# Nanobody design against a putative type III secretion system chaperone from Ichthyocystis

Target sequence, possibly a single domain: MDDVVVQWFEEEKRQLDELSASVELTDDAVEVLYSIALNFWENKQFQKAADTYALVFMARPHNPKYLDAMARCRYDMGDYEKAVVLYSYAGTSGGDPATFLLRAAQCYLMMGHVDRAYSMIKYVVEGAKVDPSFVPKDVLPQAIAILKLLDVEREKLLSAKNKSSSAGIKKDRKK

Starting nanobody, numbered sequentially along the chain: DVQLVESGGGLVQPGGSLRLSCAASESLSDFPFMAWYRQGPGEQRELVAVINIFGFTEYADSVKGRFTISRDNAKNMVYLLMSNLRPEDTAVYYCNRDRFGPWGQGTQVTVSS

Co-folded model of the target and the binder:
Amino acid sequence: MDDVVVQWFEEEKRQLDELSASVELTDDAVEVLYSIALNFWENKQFQKAADTYALVFMARPHNPKYLDAMARCRYDMGDYEKAVVLYSYAGTSGGDPATFLLRAAQCYLMMGHVDRAYSMIKYVVEGAKVDPSFVPKDVLPQAIAILKLLDVEREKLLSAKNKSSSAGIKKDRKK
Amino acid sequence: DVQLVESGGGLVQPGGSLRLSCAASESLSDFPFMAWYRQGPGEQRELVAVINIFGFTEYADSVKGRFTISRDNAKNMVYLLMSNLRPEDTAVYYCNRDRFGPWGQGTQVTVSS
């Protein structure tokens, strides 16, 4: 599942690398495309927004503002797998890592991947303890609230997993 | 909680190669980011390379095309393959879970002409 979405993203980037020498849009032209995509998104025409954002991505594949908008569009379409990849890439492309980790964690919660969401949120909260400037002031309270909720759910999951996993761990160790 | 131990540094001639290793005390599969940083004499620590859980990487401009970050979740290892080394790459290299301290001792890389 994650591999298929990463392959989709890598194929999009690869197509850009092959076309980049032939596509020279100005920053203003790209902002016009972005505005068109945003208008489709605001009117809930999510597939048209996504198609237009793909053009914006091909023109500016490393811009975290555009990656954020694409990810939000995919999120609103219910395509949480693609949204999480886009948010994660935004965080490694000059975007704010704590903000995009929080948004990626929310995608994983929507997909039922509580353990991964927990790891991401915990990373944000623990990071703020070490370096308060790591996490924007408006992000930290949300991360703390979600982490507290996830601590309860994670303890439930660990209790259930320990009951099942005691037998499974013994089997897996032999392999 | 997680302990990260850097190794693999050494003395190398310009144009040479080294592979740095970062051994983790816990599974890497749940880490959102792993990164290499470096600090040269009298300089601030700078980000060199980052890798996320999807394997997406980003590099400082000064090392793009020469350095490769990778991870091996089965061995709980993160690597930095450094090629075509230059004297300005001389630094103590640190592995970390993004930008957080505390910092370990690091591993010294010295590129001497």

All structures and binding effects here are computed, not measured.

## The CDR2 loop

The first variant changes the binder's asparagine 52 to tyrosine and glutamate 58 to valine, which weakens predicted affinity. Neither it nor the starting design docks reliably, so contacts cannot explain the result. The starting design remains the baseline.

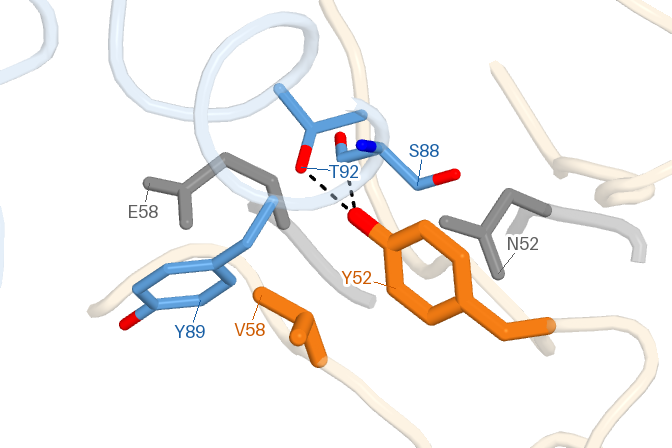
Asparagine 52 to tyrosine and glutamate 58 to valine near target Ser88, Tyr89 and Thr92, with old side chains gray, new ones orange and target residues blue. Only one of the repeated predictions is pictured each time, with dashes for its possible hydrogen bonds; the text follows the consensus of the predictions, so the two can differ.

Mutating isoleucine 53 to phenylalanine and phenylalanine 54 to leucine brings a large predicted improvement. A defined pose emerges: Phe53 lies against target Val84, Ser88, Leu101, Tyr108 and Met120, while Leu54 meets Val84, Val85 and Ser88. Together they probably fit this mostly nonpolar helical surface better. Both mutations enter the baseline.

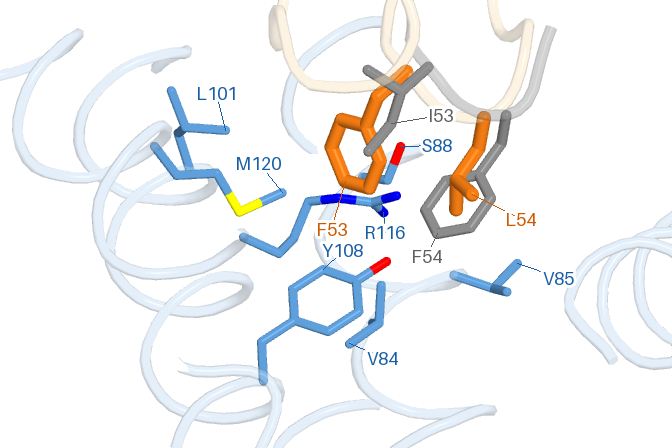
Isoleucine 53 to phenylalanine and phenylalanine 54 to leucine, with target Val84, Val85, Ser88, Leu101, Tyr108 and Met120.

## CDR3 and the neighboring loops

Changing asparagine 52 to serine and arginine 99 to isoleucine greatly weakens modelled binding. In the baseline, Asn52 hydrogen-bonds to the backbone and side chain of target Ser88 and touches Thr92, while Arg99 forms a salt bridge with target Asp131 and rests on Phe134. The variant has no reliable pose, and either mutation could be responsible.

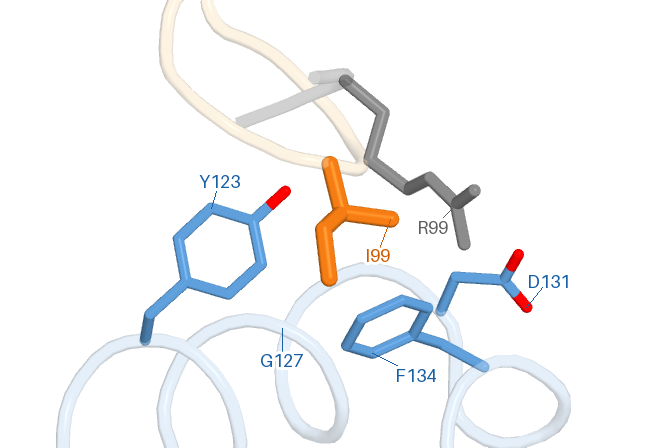
Arginine 99 to isoleucine, overlaid on the baseline pose near target Tyr123, Gly127, Asp131 and Phe134.

With proline 32 to glycine and aspartate 98 to arginine, predicted affinity falls. Pro32 sits against target Leu101, Met120 and Tyr123, whereas glycine, lacking a side chain, only grazes Leu101 and Tyr123. Arg98 gives up the aspartate's hydrogen bond to Tyr123 for glancing contacts, and binder Phe100 loses target Val130. The fit around Tyr123 seems to loosen.

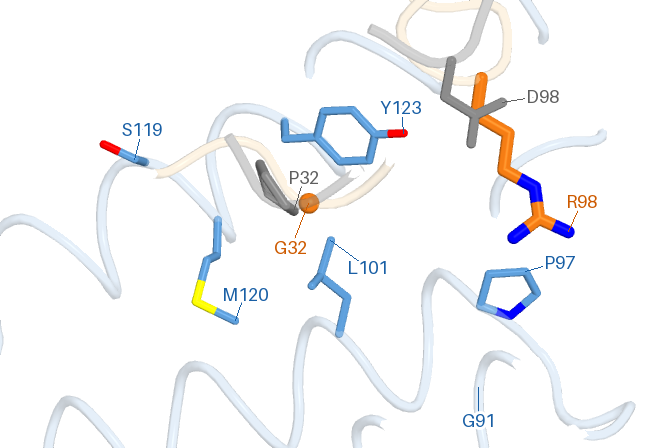
Proline 32 to glycine and aspartate 98 to arginine, with target Pro97, Leu101, Met120 and Tyr123.

The effect of asparagine 52 to alanine with arginine 99 to phenylalanine is a sharp drop in computed target engagement. Neither replacement can make the original polar contacts with target Ser88 and Asp131, and the pose again becomes uncertain. The same positions change together as before, so their contributions remain entangled.

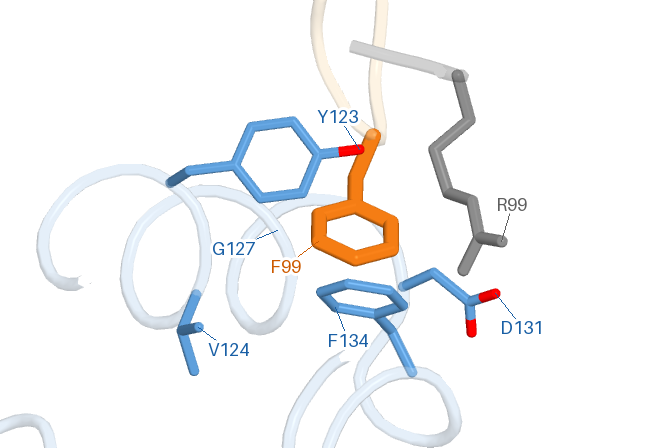
Arginine 99 to phenylalanine, overlaid on the baseline pose near target Tyr123, Gly127, Asp131 and Phe134.

Serine 29 to glutamate with phenylalanine 100 to valine leaves the predicted advantage with the baseline. Either residue at 29 only brushes target Arg116. Phe100 spans target Gly127, Val130 and Phe134, but the smaller valine reaches just Val130, making lost nonpolar contact the likelier cause.

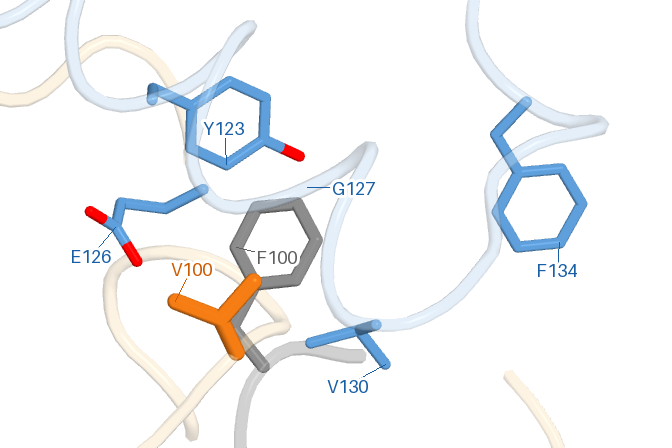
Phenylalanine 100 to valine, with target Gly127, Val130 and Phe134.

Mutating phenylalanine 53 to glycine and arginine 99 to leucine weakens predicted affinity. Gly53 keeps none of the ring's contacts, and the nanobody adopts a different pose, with Leu99 against target Leu102, Gln142 and Ile146 instead of Asp131 and Phe134. The shift suggests that the replaced side chains help set its orientation.

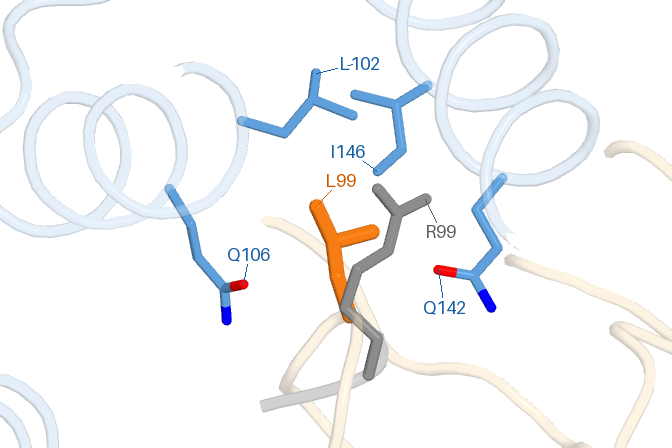
Arginine 99 to leucine, with the baseline overlaid on the new pose near target Leu102, Gln142 and Ile146.

## The aromatic side chains and their surroundings

Asparagine 52 to tyrosine with phenylalanine 56 to valine is a major setback in the model. Baseline Phe56 covers target Phe9, Val85, Ser88, Tyr89 and Thr92, next to the Asn52 hydrogen bonds. The variant no longer docks convincingly, perhaps because valine is too small for that patch and tyrosine too large to stand in for asparagine.

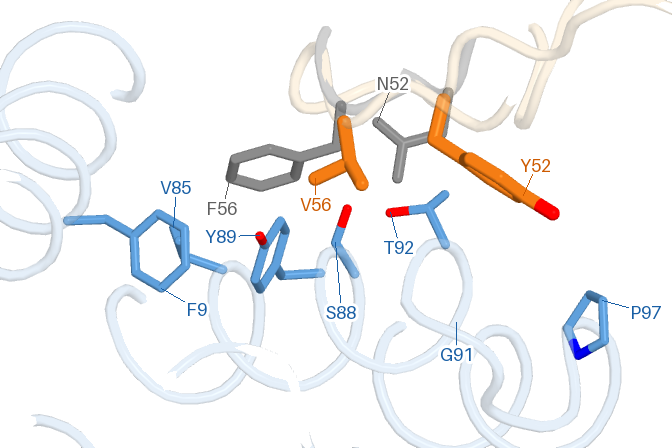
Asparagine 52 to tyrosine and phenylalanine 56 to valine, overlaid on the baseline pose near target Phe9, Val85, Ser88, Tyr89 and Thr92.

Changing phenylalanine 33 to serine and leucine 54 to arginine results in much weaker predicted binding. Phe33 contacts target Pro97, Leu101 and Tyr123, while serine only skims Tyr123. Arg54 gains a salt bridge to target Asp3 and keeps Val84 and Ser88, but loses Val85. The charge pair apparently cannot repay the lost nonpolar contact.

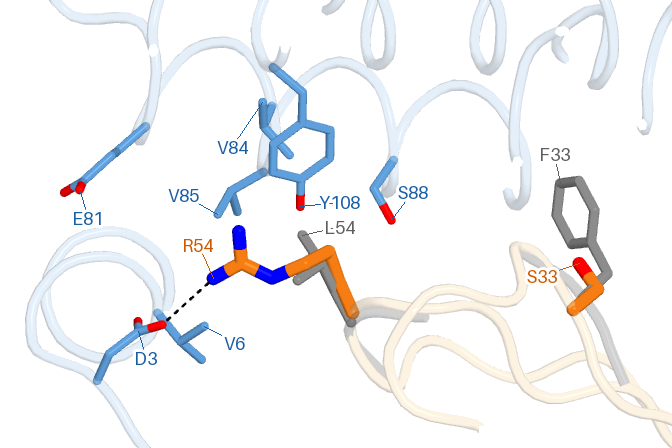
Phenylalanine 33 to serine and leucine 54 to arginine, with target Asp3, Val84, Val85 and Ser88.

For phenylalanine 53 to serine with arginine 97 to methionine, computed affinity falls steeply. Position 97 is marginal to target Tyr123 either way, but Ser53 loses all steady contact. Binder Asn52 also loses a hydrogen bond to target Ser88, Leu54 leaves target Val84, and Asp98 slips off Tyr123. Phe53 probably anchors much of the interface.

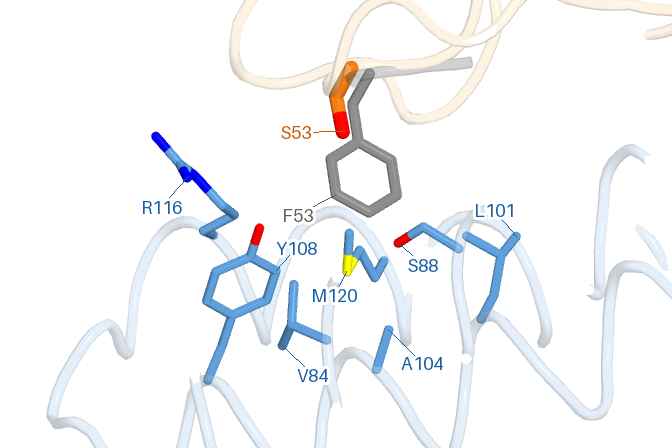
Phenylalanine 53 to serine, with target Val84, Ser88, Leu101, Tyr108 and Met120.

Phenylalanine 56 to tyrosine with aspartate 98 to glutamate reduces predicted engagement. Tyr56 keeps target Val85, Ser88 and Tyr89 but loses Phe9 and Thr92, and the longer Glu98 no longer hydrogen-bonds to target Tyr123. Even these conservative mutations seem to disturb a close fit.

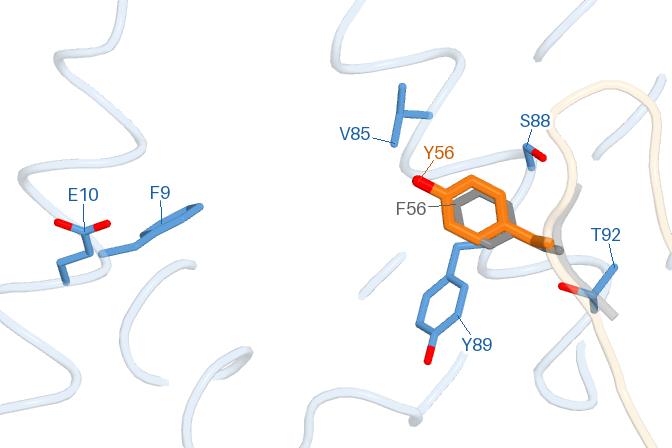
Phenylalanine 56 to tyrosine, with target Phe9, Val85, Ser88, Tyr89 and Thr92.

Phenylalanine 33 to tyrosine with glycine 101 to arginine gives the variant the predicted advantage. Tyr33 retains the ring contacts with target Pro97, Leu101 and Tyr123. Where glycine made no lasting contact, binder Arg101 forms a salt bridge with target Glu126, a plausible but unisolated source of the gain. Both mutations join the baseline.

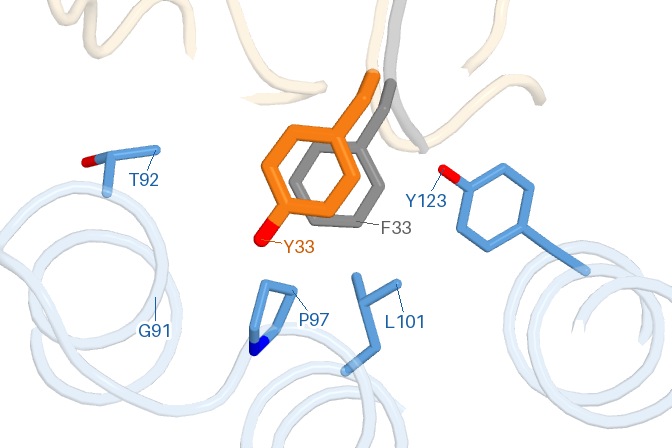
Phenylalanine 33 to tyrosine, with target Pro97, Leu101 and Tyr123.

## Around the three loops

Mutating aspartate 30 to tyrosine and glycine 55 to phenylalanine weakens predicted affinity. Tyr30 trades a faint contact with target Ser119 for a firmer one with Arg116, position 55 stays off the target, and binder Phe100 loses target Asp131. The contacts explain little, though replacing glycine may strain the CDR2 turn.

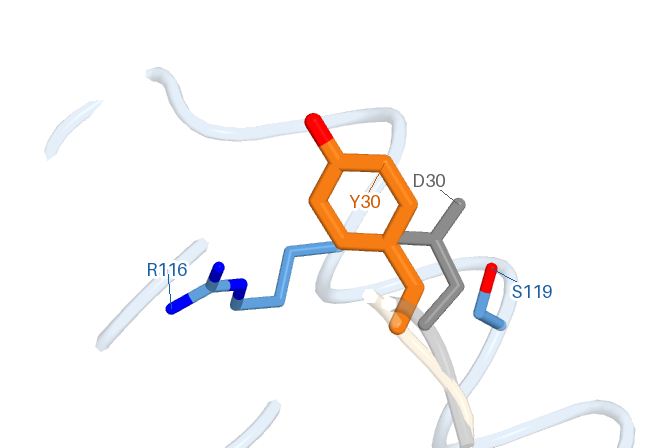
Aspartate 30 to tyrosine, with target Arg116 and Ser119.

Aspartate 98 to proline with arginine 99 to proline is a predicted improvement. In the current baseline, Asp98 leans on target Tyr123 without a hydrogen bond, and Arg99 scarcely reaches target Asp131. Pro98 now hydrogen-bonds to Tyr123 through its backbone, and Pro99 settles against target Gly127, Asp131 and Phe134.

Binder Phe100 moves from Asp131 and Phe134 toward target Tyr123 and Glu126, and binder Tyr33 gains a hydrogen bond to the target's Pro97 backbone. The prolines may stiffen CDR3 in a suitable shape, which the earlier replacements here could not do. Both are carried forward.

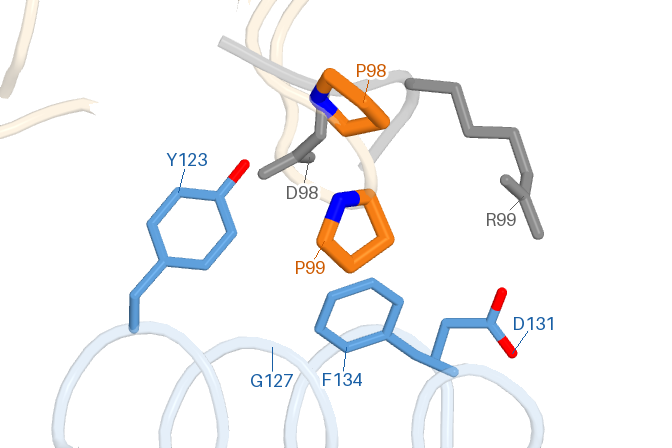
Aspartate 98 to proline and arginine 99 to proline, with target Tyr123, Gly127, Asp131 and Phe134.

Changing phenylalanine 31 to leucine and glutamate 58 to lysine roughly preserves modelled binding. Position 31 stays clear of the target, and Lys58 touches target Thr92 more lightly than glutamate does. Tolerance of a charge reversal suggests a peripheral site. The baseline is unchanged.

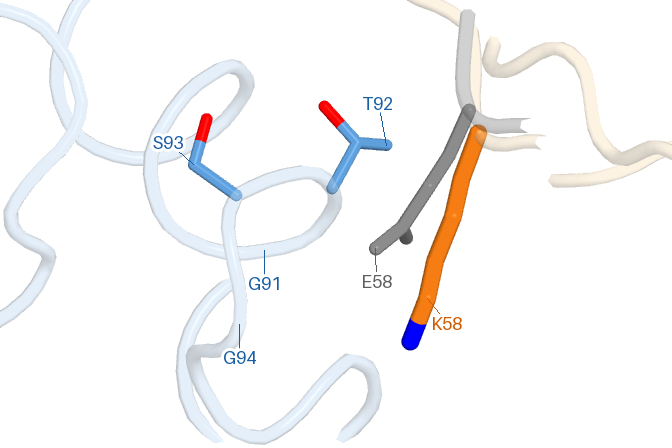
Glutamate 58 to lysine, with target Gly91, Thr92, Ser93 and Gly94.

With tyrosine 33 to phenylalanine and asparagine 52 to arginine, predicted affinity falls. Phe33 keeps the ring contacts but lacks the hydroxyl that bonds to target Pro97. Arg52 exchanges the hydrogen bonds with target Ser88 for one to the Gly91 backbone. Binder Phe53 gains target Ala104 and a backbone bond to Ser88 but loses Tyr108, while binder Pro32 and Leu54 lose target Met120 and Ser88, respectively. The new contacts apparently do not offset the losses.

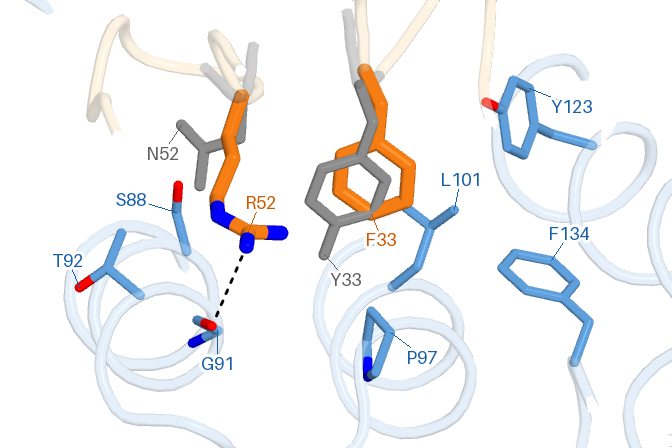
Tyrosine 33 to phenylalanine and asparagine 52 to arginine, with target Ser88, Gly91, Thr92 and Pro97.

Serine 29 to aspartate with phenylalanine 31 to leucine leaves computed engagement comparable to the baseline. Neither position holds a steady target contact before or after, which probably explains the indifference. Neither mutation is kept.

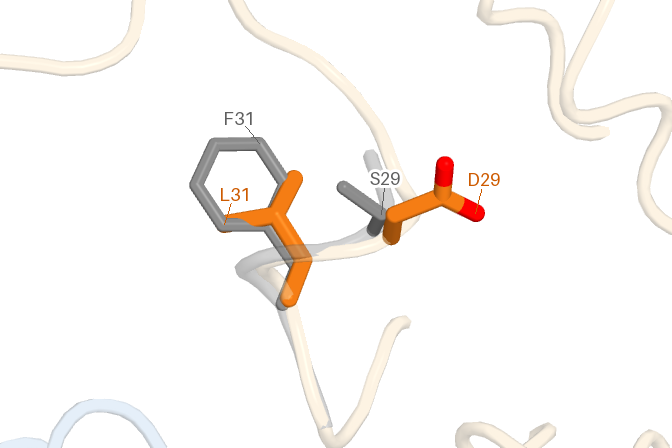
Serine 29 to aspartate and phenylalanine 31 to leucine, with no target residue close enough to draw.

## The whole interface

The best design carries Tyr33, Phe53, Leu54, Pro98, Pro99 and Arg101. It has a confidently modelled interface and is predicted to bind far better than the starting nanobody.

Final sequence: DVQLVESGGGLVQPGGSLRLSCAASESLSDFPYMAWYRQGPGEQRELVAVINFLGFTEYADSVKGRFTISRDNAKNMVYLLMSNLRPEDTAVYYCNRPPFRPWGQGTQVTVSS

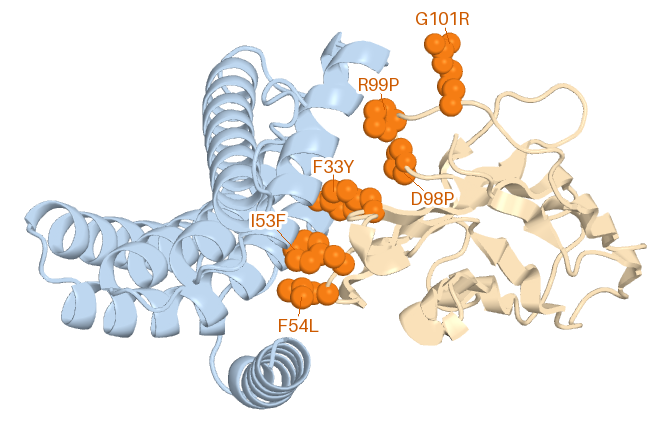
The final complex, with the target pale blue, the binder pale orange and side chains that differ from the start as orange spheres.

The predictions favor nonpolar coverage of the target's helices, supported by well-placed hydrogen bonds. In CDR2, this means phenylalanine at 53 against target Leu101, Tyr108 and Met120, leucine at 54 against Val84 and Val85, phenylalanine at 56 against Phe9 and Tyr89, and asparagine at 52 bonding to Ser88. In CDR1, Pro32 and Tyr33 cover target Leu101 and Tyr123, with the tyrosine also bonding to the target's Pro97 backbone.

In CDR3, the model prefers prolines at 98 and 99 and an aromatic ring at 100, along the target stretch from Tyr123 to Phe134. Binder Arg101 may help, though its salt bridge is not among the final model's main contacts. Binder positions 29, 31 and 58 appear more tolerant.

Since mutations come in pairs, individual preferences are inferences. The predictions argue against shrinking the binder's side chains at 32, 33, 53, 56 or 100, replacing Asn52, or giving up nonpolar contact for a salt bridge.